The binder, a nanobody, covers a patch of the target made mostly of helix. It is greasy in the middle, ringed with arginines, and bordered on one side by a loop. The target is holo-[acyl-carrier-protein] synthase from Halarsenatibacteraceae, from a family that attaches the phosphopantetheine arm to acyl carrier proteins. Every structure and every binding outcome below was computed by a structure prediction model; none was measured in an assay.

Target sequence: MIIGHGVDIVEIARVENILNRFPDRFMSRVFTEEEKKYCRNQVVPAESFSARLAAKEAVYKALSPEIDILYWQEIEVVCFPEQIGIPKLKLRGETENLEKRLGIKNWHLSLSHEREYAAASVIAEGGD

Starting binder sequence: QVQLVESGGGSVQAGGSLRLSCAASGQDLFGSIAGWFRQAPGKEREGVAALNTLFGSTYYADSVKGRFTVSLDNAKNTVYLQMNSLKPEDTALYYCAAFHGGLLEQFFKGRNLYWGQGTQVTVSA

In silico complex, binder last:
């Protein structure tokens, strides 16, 4: 059973500008330590940060209207070494509590980026 | 948790200016939505202006566009509302609010906001 879906698109240049102006504050507010480690190791870090920002907003949309607050760091994009190029979602905290209350068992995440934009698509799936 | 303290309200003649301040403590406003609501006697509380502190985008109610400016001083963790060309209909209790979500549209729904106590603005004809 599909419980929700969301899509979001983020302009990479805008994220890159924020990273240049407020690197520590932006990263500490929005991204987990694991996300920072992954993105900093990429050839174009701004692309990876933008894709993760889009993913967090897409999850928020997929959980609407039940979700009240987007907590940036409670929505983590995880990349496992065995599954290079296959990102997964991990939810924590109040967002995880909502996930459980809604009966969500699986998330399907796809990330894409082109020179100007990064996009994320998510589907929340229940057990039915 | 964040605590918000407004200041700068008062009485002014029509055409005058006031600057409201909202000092935040407990949490950094950066990365949040911060802004202002107002409530005139006998009316519902309405959104006036907001700032996405991360991306710098702003929203203004049509009734205040071109007259009011919202801004943030990151060093002081303080959001401001510069109110110019004030009119008697701007008379209201002005509330500072902060929203730790990332979406400007959710701020104006008025749910899950941190609120200040309000500061009175009175504009005489």
């Amino acid at each position: 059973m599909i419980i929700g879906h969301g899509v979001d698109i983020v302009e990479i240049a805008r994220v890159e500008n924020i990273l240049n102006r407020f690197p520590d504050r932006f990263m500490s507010r929005v991204f987990t330590e694991e996300e920072k480690k992954y993105c900093r190791n990429q050839v174009v870090p701004a692309e990876s940060f933008s894709a993760r920002l889009a993913a967090k907003e897409a999850v928020y949309k997929a959980l609407s209207p039940e979700i009240d607050i987007l907590y940036w760091q409670e929505i983590e994009v995880v990349c496992f070494p065995e599954q290079i190029g296959i990102p997964k979602l991990k939810l924590r905290g109040e967002t995880e509590n909502l996930e459980k209350r809604l009966g969500i068992k699986n998330w399907h995440l796809s990330l894409s980026h082109e020179r100007e934009y990064a996009a994320a698509s998510v589907i929340a799936e229940g057990g039915d | 948790q964040v605590q918000l303290v407004e200041s700068g309200g008062g009485s002014v003649q029509a055409g005058g200016s006031l600057r409201l301040s909202c000092a935040a403590s407990g949490q950094d406003l950066f990365g949040s939505i911060a802004g202002w609501f107002r409530q005139a006697p006998g009316k519902e509380r309405e959104g006036v202006a907001a700032l996405n502190t991360l991306f710098g985008s702003t929203y203004y109610a049509d009734s205040v566009k071109g007259r009011f400016t919202v801004s943030l001083d990151n060093a002081k963790n303080t959001v401001y509302l510069q109110m110019n060309s004030l009119k008697p209909e701007d008379t209201a209790l002005y509330y500072c609010a902060a929203f730790h979500g990332g979406l400007l549209e959710q701020f104006f729904k008025g749910r899950n906001l941190y609120w200040g106590q309000g500061t009175q603005v009175t504009v005489s004809a």

Binder residues are numbered straight along the chain, not by an antibody scheme. In the starting model, CDR1 lay over the target's arginine-rich helix: D28 formed a salt bridge with R25, F30 packed against F22, R25 and F26, and S32 hydrogen-bonded to R29. In CDR2, L54 rested on F26, while F55 sat among R14, I18 and L53. Framework residue N74 hydrogen-bonded to R25. In CDR3, L103 and Q106 packed against Y60, and N112 against I69.

## Round 1: L54M/F55V/G101H

Think of L54M/F55V/G101H as a predicted downgrade to binding. In the current lead, L54 covered the target's F26, F55 filled the space between R14, I18 and L53, and G101 in CDR3 only grazed I69 and L70. The modeled variant was too uncertain for its contacts to be read. Valine is smaller than phenylalanine and may have filled the CDR2 site less well, but the three edits cannot be separated.

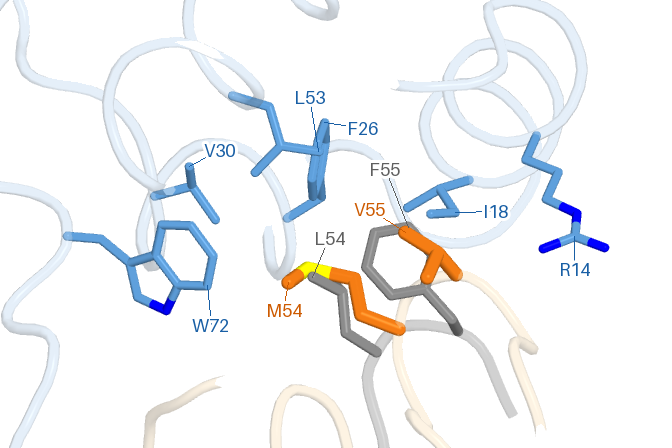
L54M and F55V near target residues R14, I18, F26, V30, L53 and W72, with the old side chains in gray, the new ones in orange and the target in blue. In every panel, a dashed line is a polar contact in that particular model; the discussion ignores those that don't recur across predictions.

## Round 2: L54E/F55Y/G102H

When L54E/F55Y/G102H was modeled against the same starting design, the complex was predicted to be destabilized. The first two edits fell on the CDR2 pair that touched F26, R14, I18 and L53; G102, in CDR3, lay lightly against L70 and W72. No dependable new contacts emerged. A charged glutamate suits the greasy face of F26 poorly, which may have contributed, but this round says little about tyrosine at 55 on its own.

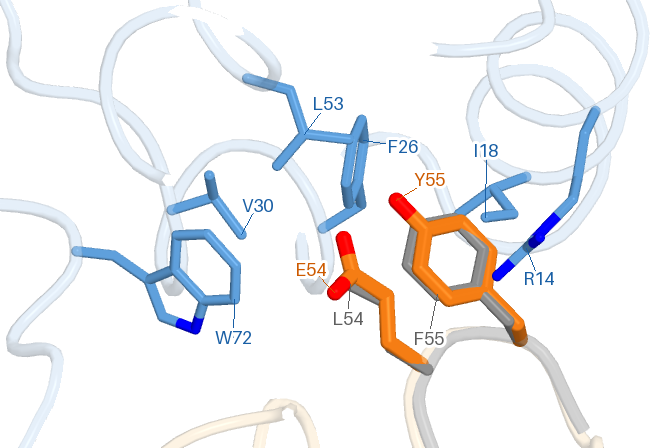
L54E and F55Y laid onto the earlier design's pose, near target residues R14, I18, F26, V30, L53 and W72.

## Round 3: D28G/F55H/F99V

If the binder took on D28G/F55H/F99V, its engagement with the target would likely be impaired. D28 had held R25 through a salt bridge, F55 had packed on R14, I18 and L53, and F99 in CDR3 had lightly touched D68 and I69. The variant's own contacts could not be trusted. Glycine has no charge to offer R25, a plausible part of the loss, though the other two edits may have mattered as much.

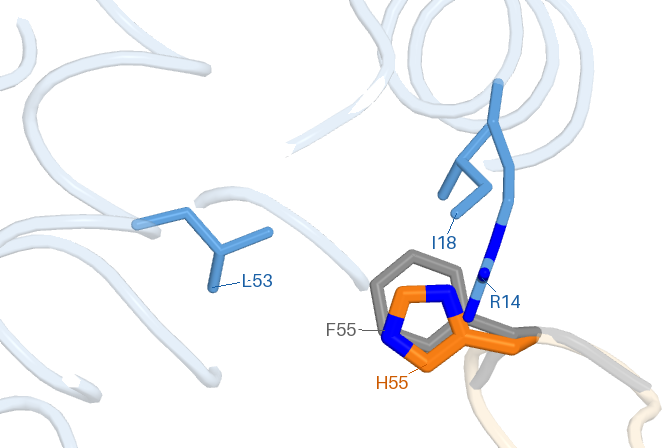
F55H laid onto the earlier design's pose, near target residues R14, I18 and L53.

## Round 4: L54I

L54I on the binder: binding predicted about flat vs. the current lead, so L54 stayed. Isoleucine kept the contact with F26 and also reached I18 and W72. Elsewhere, the backbone of D28 gained a hydrogen bond to R29, and N74 packed on F22. Leucine and isoleucine are similar in size and greasiness, which probably explains why the swap cost nothing, but the extra contacts brought no clear predicted gain.

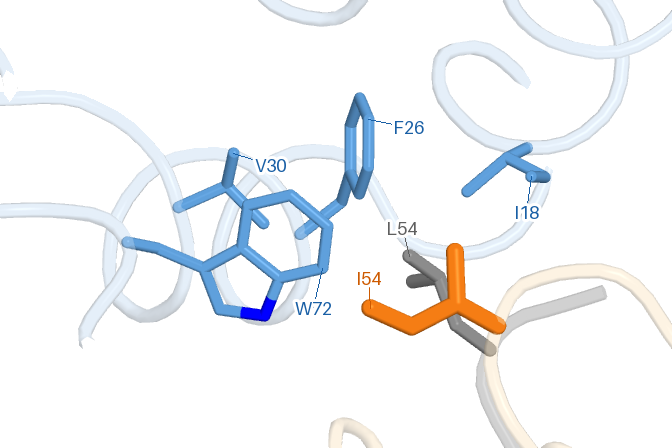
L54I near target residues I18, F26, V30 and W72.

## Round 5: G31N/G101L/G102N

G31N/G101L/G102N appeared detrimental to predicted binding. All three glycines were at the edge of the interface: G31 in CDR1 beside R29 and W72, G101 beside I69 and L70, and G102 beside L70 and W72. With no reliable pose for the variant, the contacts do not show which replacement did the harm. Three side chains added at once may simply have crowded the loops.

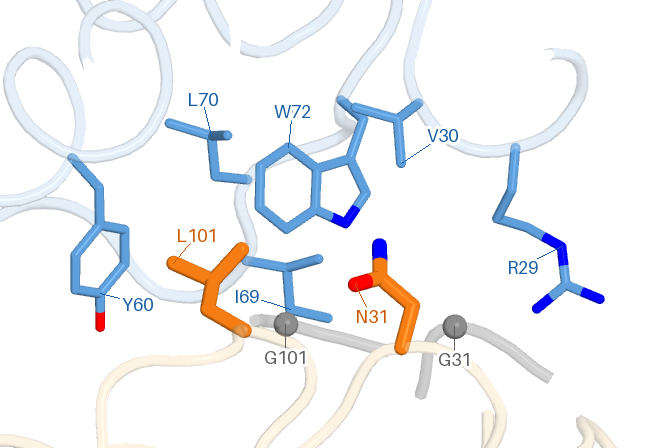
G31N and G101L near target residues R29, V30, Y60, I69, L70 and W72.

## Round 6: F30E/G31R/N112H

With F30E/G31R/N112H applied, contact with the target was expected to weaken. F30 had packed on F22, R25 and F26, G31 had brushed R29 and W72, and N112 in CDR3 had packed on I69. The new interface could not be resolved. Glutamate gives up the aromatic surface facing F22 and F26, and arginine at 31 brings positive charge close to R29; either could have hurt.

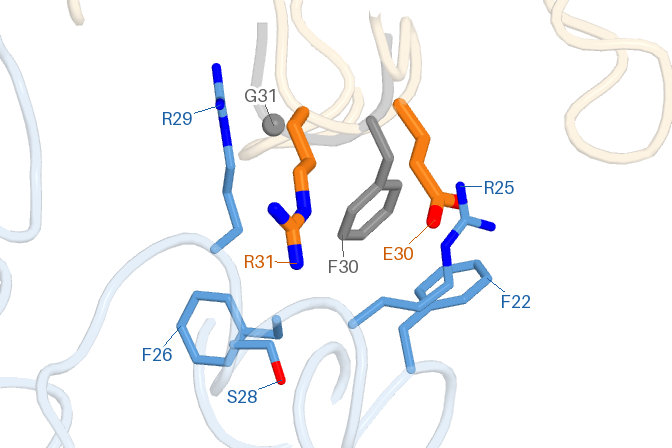
F30E and G31R laid onto the earlier design's pose, near target residues F22, R25, F26, S28 and R29.

## Round 7: G31L/H100K/G102S

Think of G31L/H100K/G102S as a large predicted upgrade to binding; all three edits were carried forward. L31 now packed on R29, V30 and W72, where glycine had barely reached. K100 paired with L70 backbone to backbone, and S102 hydrogen-bonded to E57. D28 extended its salt bridge to R29, while N74 lost its contacts with R25. Leucine's greasy side chain suits V30 and W72, but the gain belongs to the trio, not to any one member.

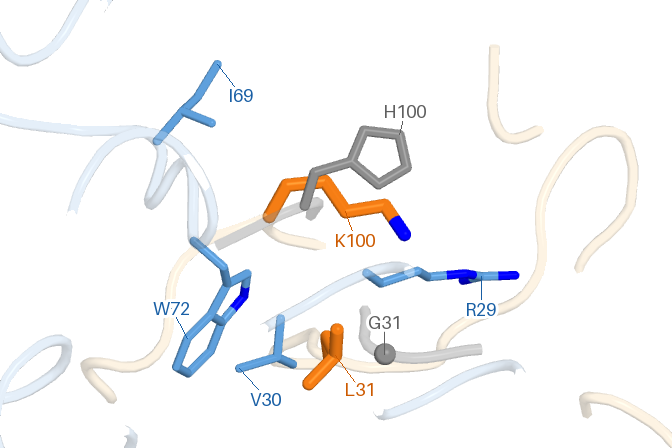
G31L and H100K near target residues R29, V30, I69 and W72.

## Round 8: L31Y

When L31Y was modeled on the new lead, the complex was predicted to be destabilized, and L31 was kept. Tyrosine still packed on R29, V30 and W72, added F26, and hydrogen-bonded to the backbone of R25 and F26. On contacts alone it looked richer than leucine, so they do not explain the result.

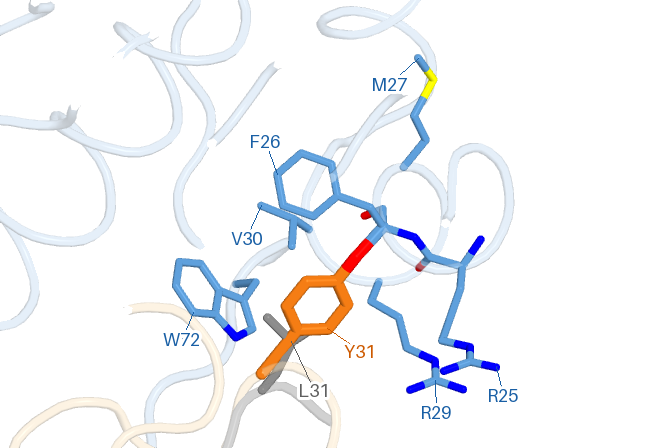
L31Y near target residues R25, F26, M27, R29, V30 and W72.

## Round 9: D28T/L31Q/F99Y

If the binder took on D28T/L31Q/F99Y, its engagement with the target would likely be severely impaired. The lead's D28 bridged R25 and R29, L31 covered R29, V30 and W72, and F99 packed on D68. None of the replacements settled into a trustworthy position. Threonine cannot supply the negative charge that faced two arginines, a likely contributor, although the round does not isolate it.

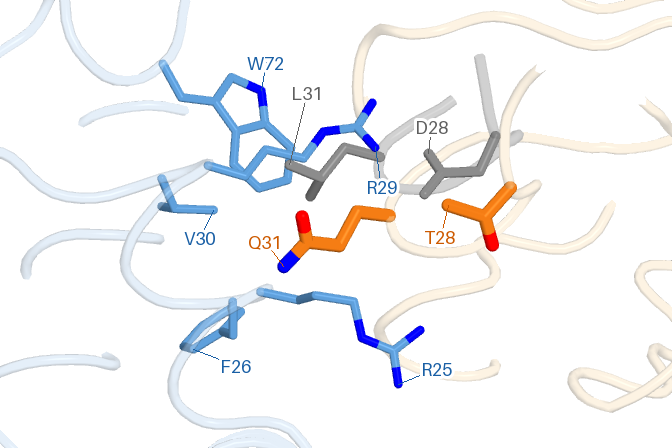
D28T and L31Q near target residues R25, F26, R29, V30 and W72.

## Round 10: F55Y

F55Y on the binder: binding predicted up vs. the current lead, and Y55 was carried forward. Phenylalanine had packed on R14, V15, I18 and L53. Tyrosine kept R14 and L53, gave up V15 and I18, and both packed on and hydrogen-bonded to E57. R111 in CDR3 also gained a hydrogen bond to the backbone of P65. The likely reason is that tyrosine stays aromatic while its hydroxyl can satisfy a polar neighbor.

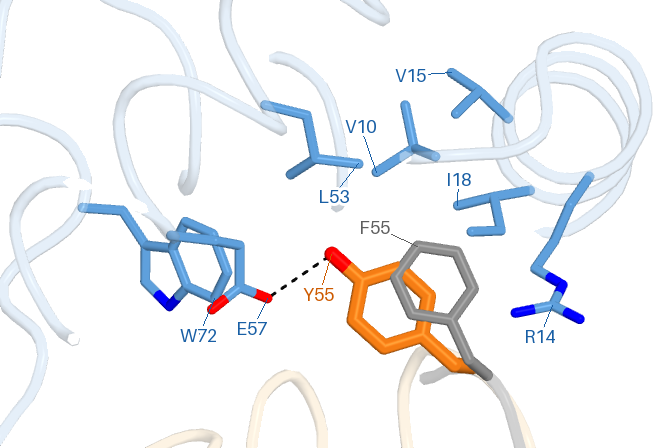
F55Y near target residues V10, R14, V15, I18, L53, E57 and W72.

## Round 11: S102H

S102H appeared detrimental to predicted binding, so S102 remained. Histidine kept the hydrogen bond to E57, packed on E57, Y60, L70 and W72, and made a backbone hydrogen bond to Y60; Q106 also hydrogen-bonded to Y60. The list of contacts grew while the prediction fell, and nothing in it accounts for that. A bulkier ring may fit this close-packed spot less comfortably than serine.

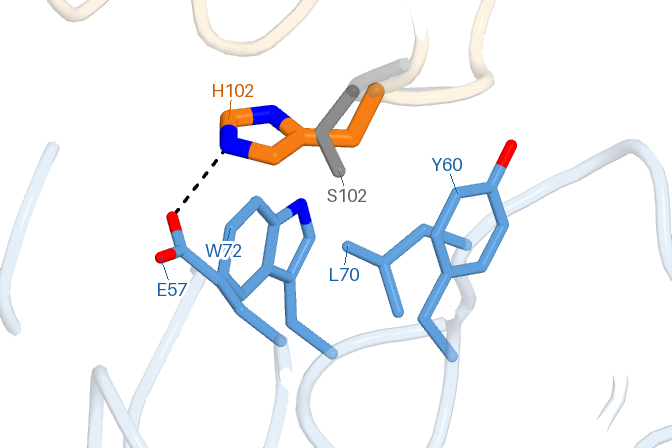
S102H near target residues E57, Y60, L70 and W72.

## Round 12: D28V/G101V/K109Y

With D28V/G101V/K109Y applied, contact with the target was expected to weaken greatly. D28 had bridged R25 and R29, G101 had lightly touched Y60, D68 and L70, and K109, also in CDR3, had lain near P65. The variant gave no interface clear enough to interpret. Valine removes the charge opposite the two arginines, which probably mattered, but it was not tested alone.

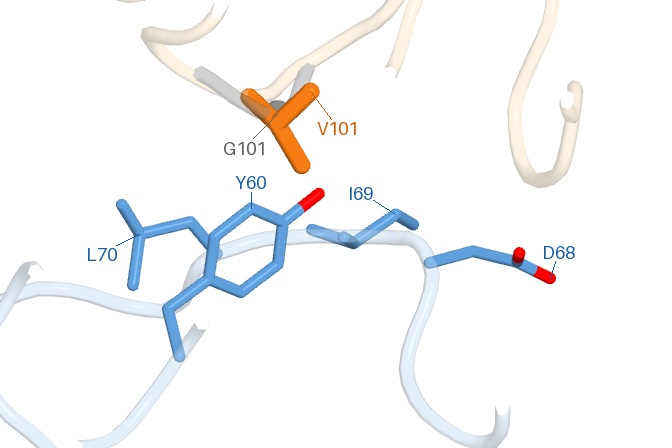
G101V laid onto the earlier design's pose, near target residues Y60, D68, I69 and L70.

## Round 13: F30W/L31P/Y55R

Think of F30W/L31P/Y55R as a large predicted downgrade to binding. W30 exchanged F22 for I18 while keeping R25 and F26. P31 lost V30. R55 formed salt bridges with D8 and E57, hydrogen-bonded to the backbone of I9, and used its own backbone to bond to R14. Elsewhere, F99 left D68 and Q106 lost its bond to the backbone of I67. New salt bridges evidently did not offset the rest, perhaps because aromatic packing at 55 was gone.

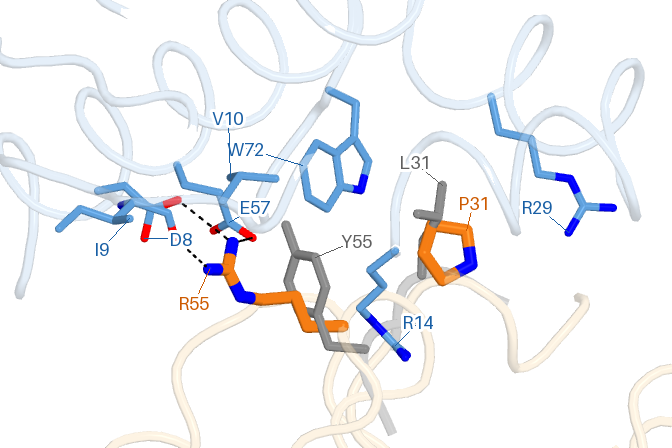
L31P and Y55R near target residues D8, I9, V10, R14, R29, E57 and W72.

## Round 14: D28L/L54I/L103P

When D28L/L54I/L103P was modeled, the complex was predicted to be strongly destabilized. D28 had bridged R25 and R29, L54 had packed on I18 and F26, and L103 on Y60 and K61. The variant's pose was too unsure to compare. Because L54I alone had been about neutral in the starting design, suspicion falls more on losing D28's charge or on proline's rigidity in CDR3, though the background had since changed.

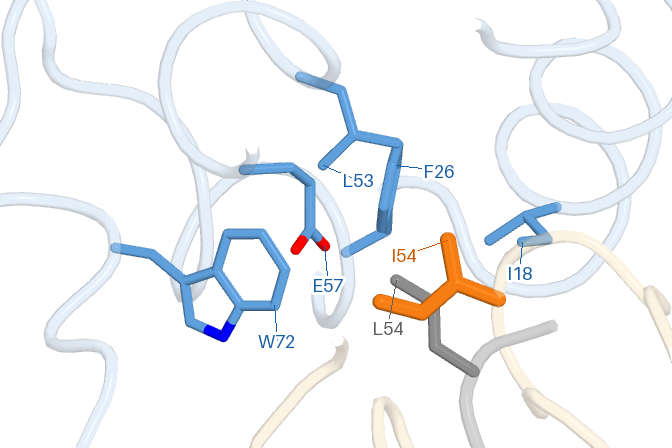
L54I near target residues I18, F26, L53, E57 and W72.

## Round 15: F30V/K100F/L103Y

If the binder took on F30V/K100F/L103Y, its engagement with the target would likely be badly impaired. V30 kept only R25, losing F22 and F26. F100 lost the backbone pairing with L70, and Y103 swapped its packing on Y60 and K61 for a hydrogen bond to E57. L31 also let go of V30, and Y55 no longer packed on L53 or E57. Valine's smaller, nonaromatic side chain probably covers the phenylalanines less well, but the blame is shared.

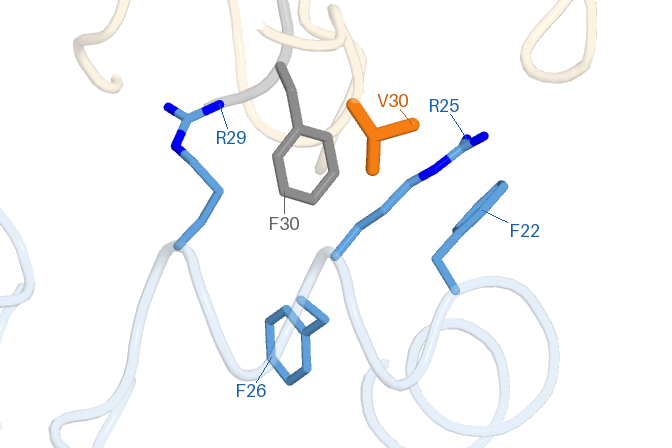
F30V near target residues F22, R25, F26 and R29.

## Round 16: Y55K

Y55K on the binder: binding predicted down vs. the current lead, so Y55 stayed. Lysine formed a salt bridge with D8 and a backbone hydrogen bond to R14, but gave up tyrosine's packing on R14, L53 and E57 and its hydrogen bond to E57. It also sat close to K61, a like charge that may have worked against it. Small packing gains by F30 and L31 did not make up the difference.

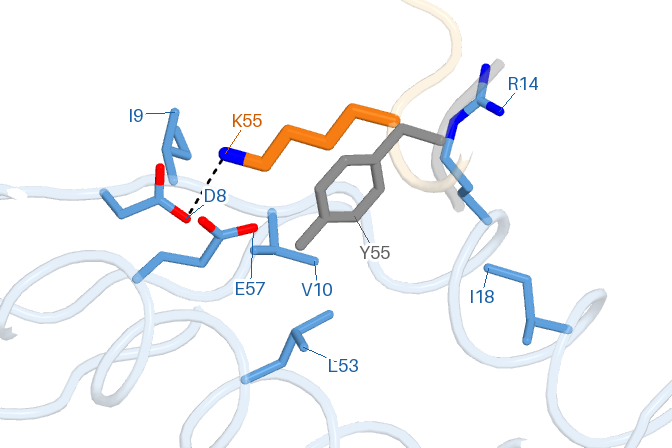
Y55K near target residues D8, I9, V10, R14, I18, L53 and E57.

## Round 17: S32M/L104A/Q106K

S32M/L104A/Q106K appeared beneficial to predicted binding, and all three edits were carried forward. Positions 32 and 104 had no steady contact with the target before or after. K106 kept the hydrogen bond to the backbone of I67, gave up S64, and gained packing and a salt bridge with D68; R111 lost its bond to P65. Lysine's positive charge suits acidic D68, a likely source of the gain, though the other two edits cannot be ruled out.

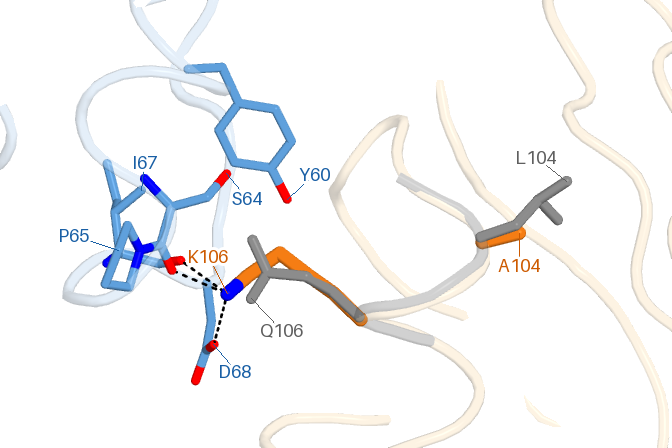
L104A and Q106K near target residues Y60, S64, P65, I67 and D68.

## Round 18: L31H

With L31H applied, contact with the target was expected to weaken greatly, and L31 was kept. Histidine still packed on R29 and W72 but lost V30. It is more polar than leucine, so it probably suits this greasy spot less well, although one lost contact seems small beside so large a predicted drop.

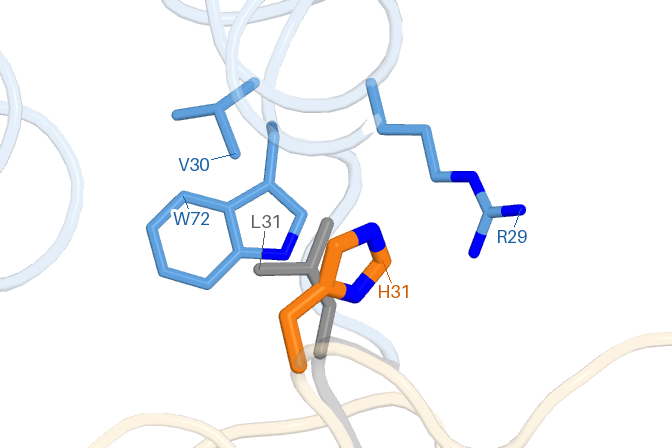
L31H near target residues R29, V30 and W72.

## Where the design ended

The best design was the one from round 17, carrying G31L, S32M, F55Y, H100K, G102S, L104A and Q106K. It was predicted to bind far better than the start, with a confidently modeled interface.

Final binder sequence: QVQLVESGGGSVQAGGSLRLSCAASGQDLFLMIAGWFRQAPGKEREGVAALNTLYGSTYYADSVKGRFTVSLDNAKNTVYLQMNSLKPEDTALYYCAAFKGSLAEKFFKGRNLYWGQGTQVTVSA

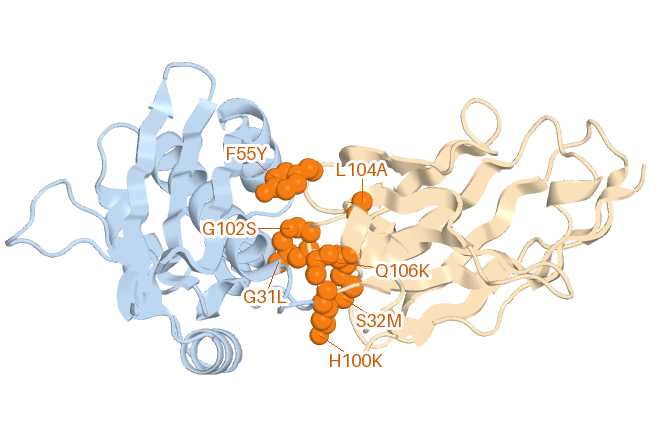
The whole final complex, with the target in pale blue, the binder in pale orange and the side chains that differ from the start as orange spheres.

## What this target wants from a binder

The predictions favor a negative charge at 28, facing R25 and R29. Every replacement there lost, but always alongside other edits. They favor phenylalanine at 30, against F22 and F26, with the same caution. At 31 they favor leucine, packed on R29, V30 and W72; tyrosine and histidine each lost on their own.

In CDR2, a greasy side chain fits at 54, where leucine and isoleucine were about equal in the starting design. Position 55 wants tyrosine, which packs on R14 and L53 and bonds to E57. Lysine lost there by itself, despite its salt bridge.

In CDR3, serine at 102 outdid histidine and met E57. Lysine at 100 and at 106 came in with winning groups; the one at 106 has the clearer rationale, opposite D68. Leucine at 103, on Y60 and K61, is worth keeping, and bulk at 101 is best avoided, though neither was tested alone.

Above all, a longer contact list was no guarantee: L31Y and S102H both added contacts and were still predicted to bind worse.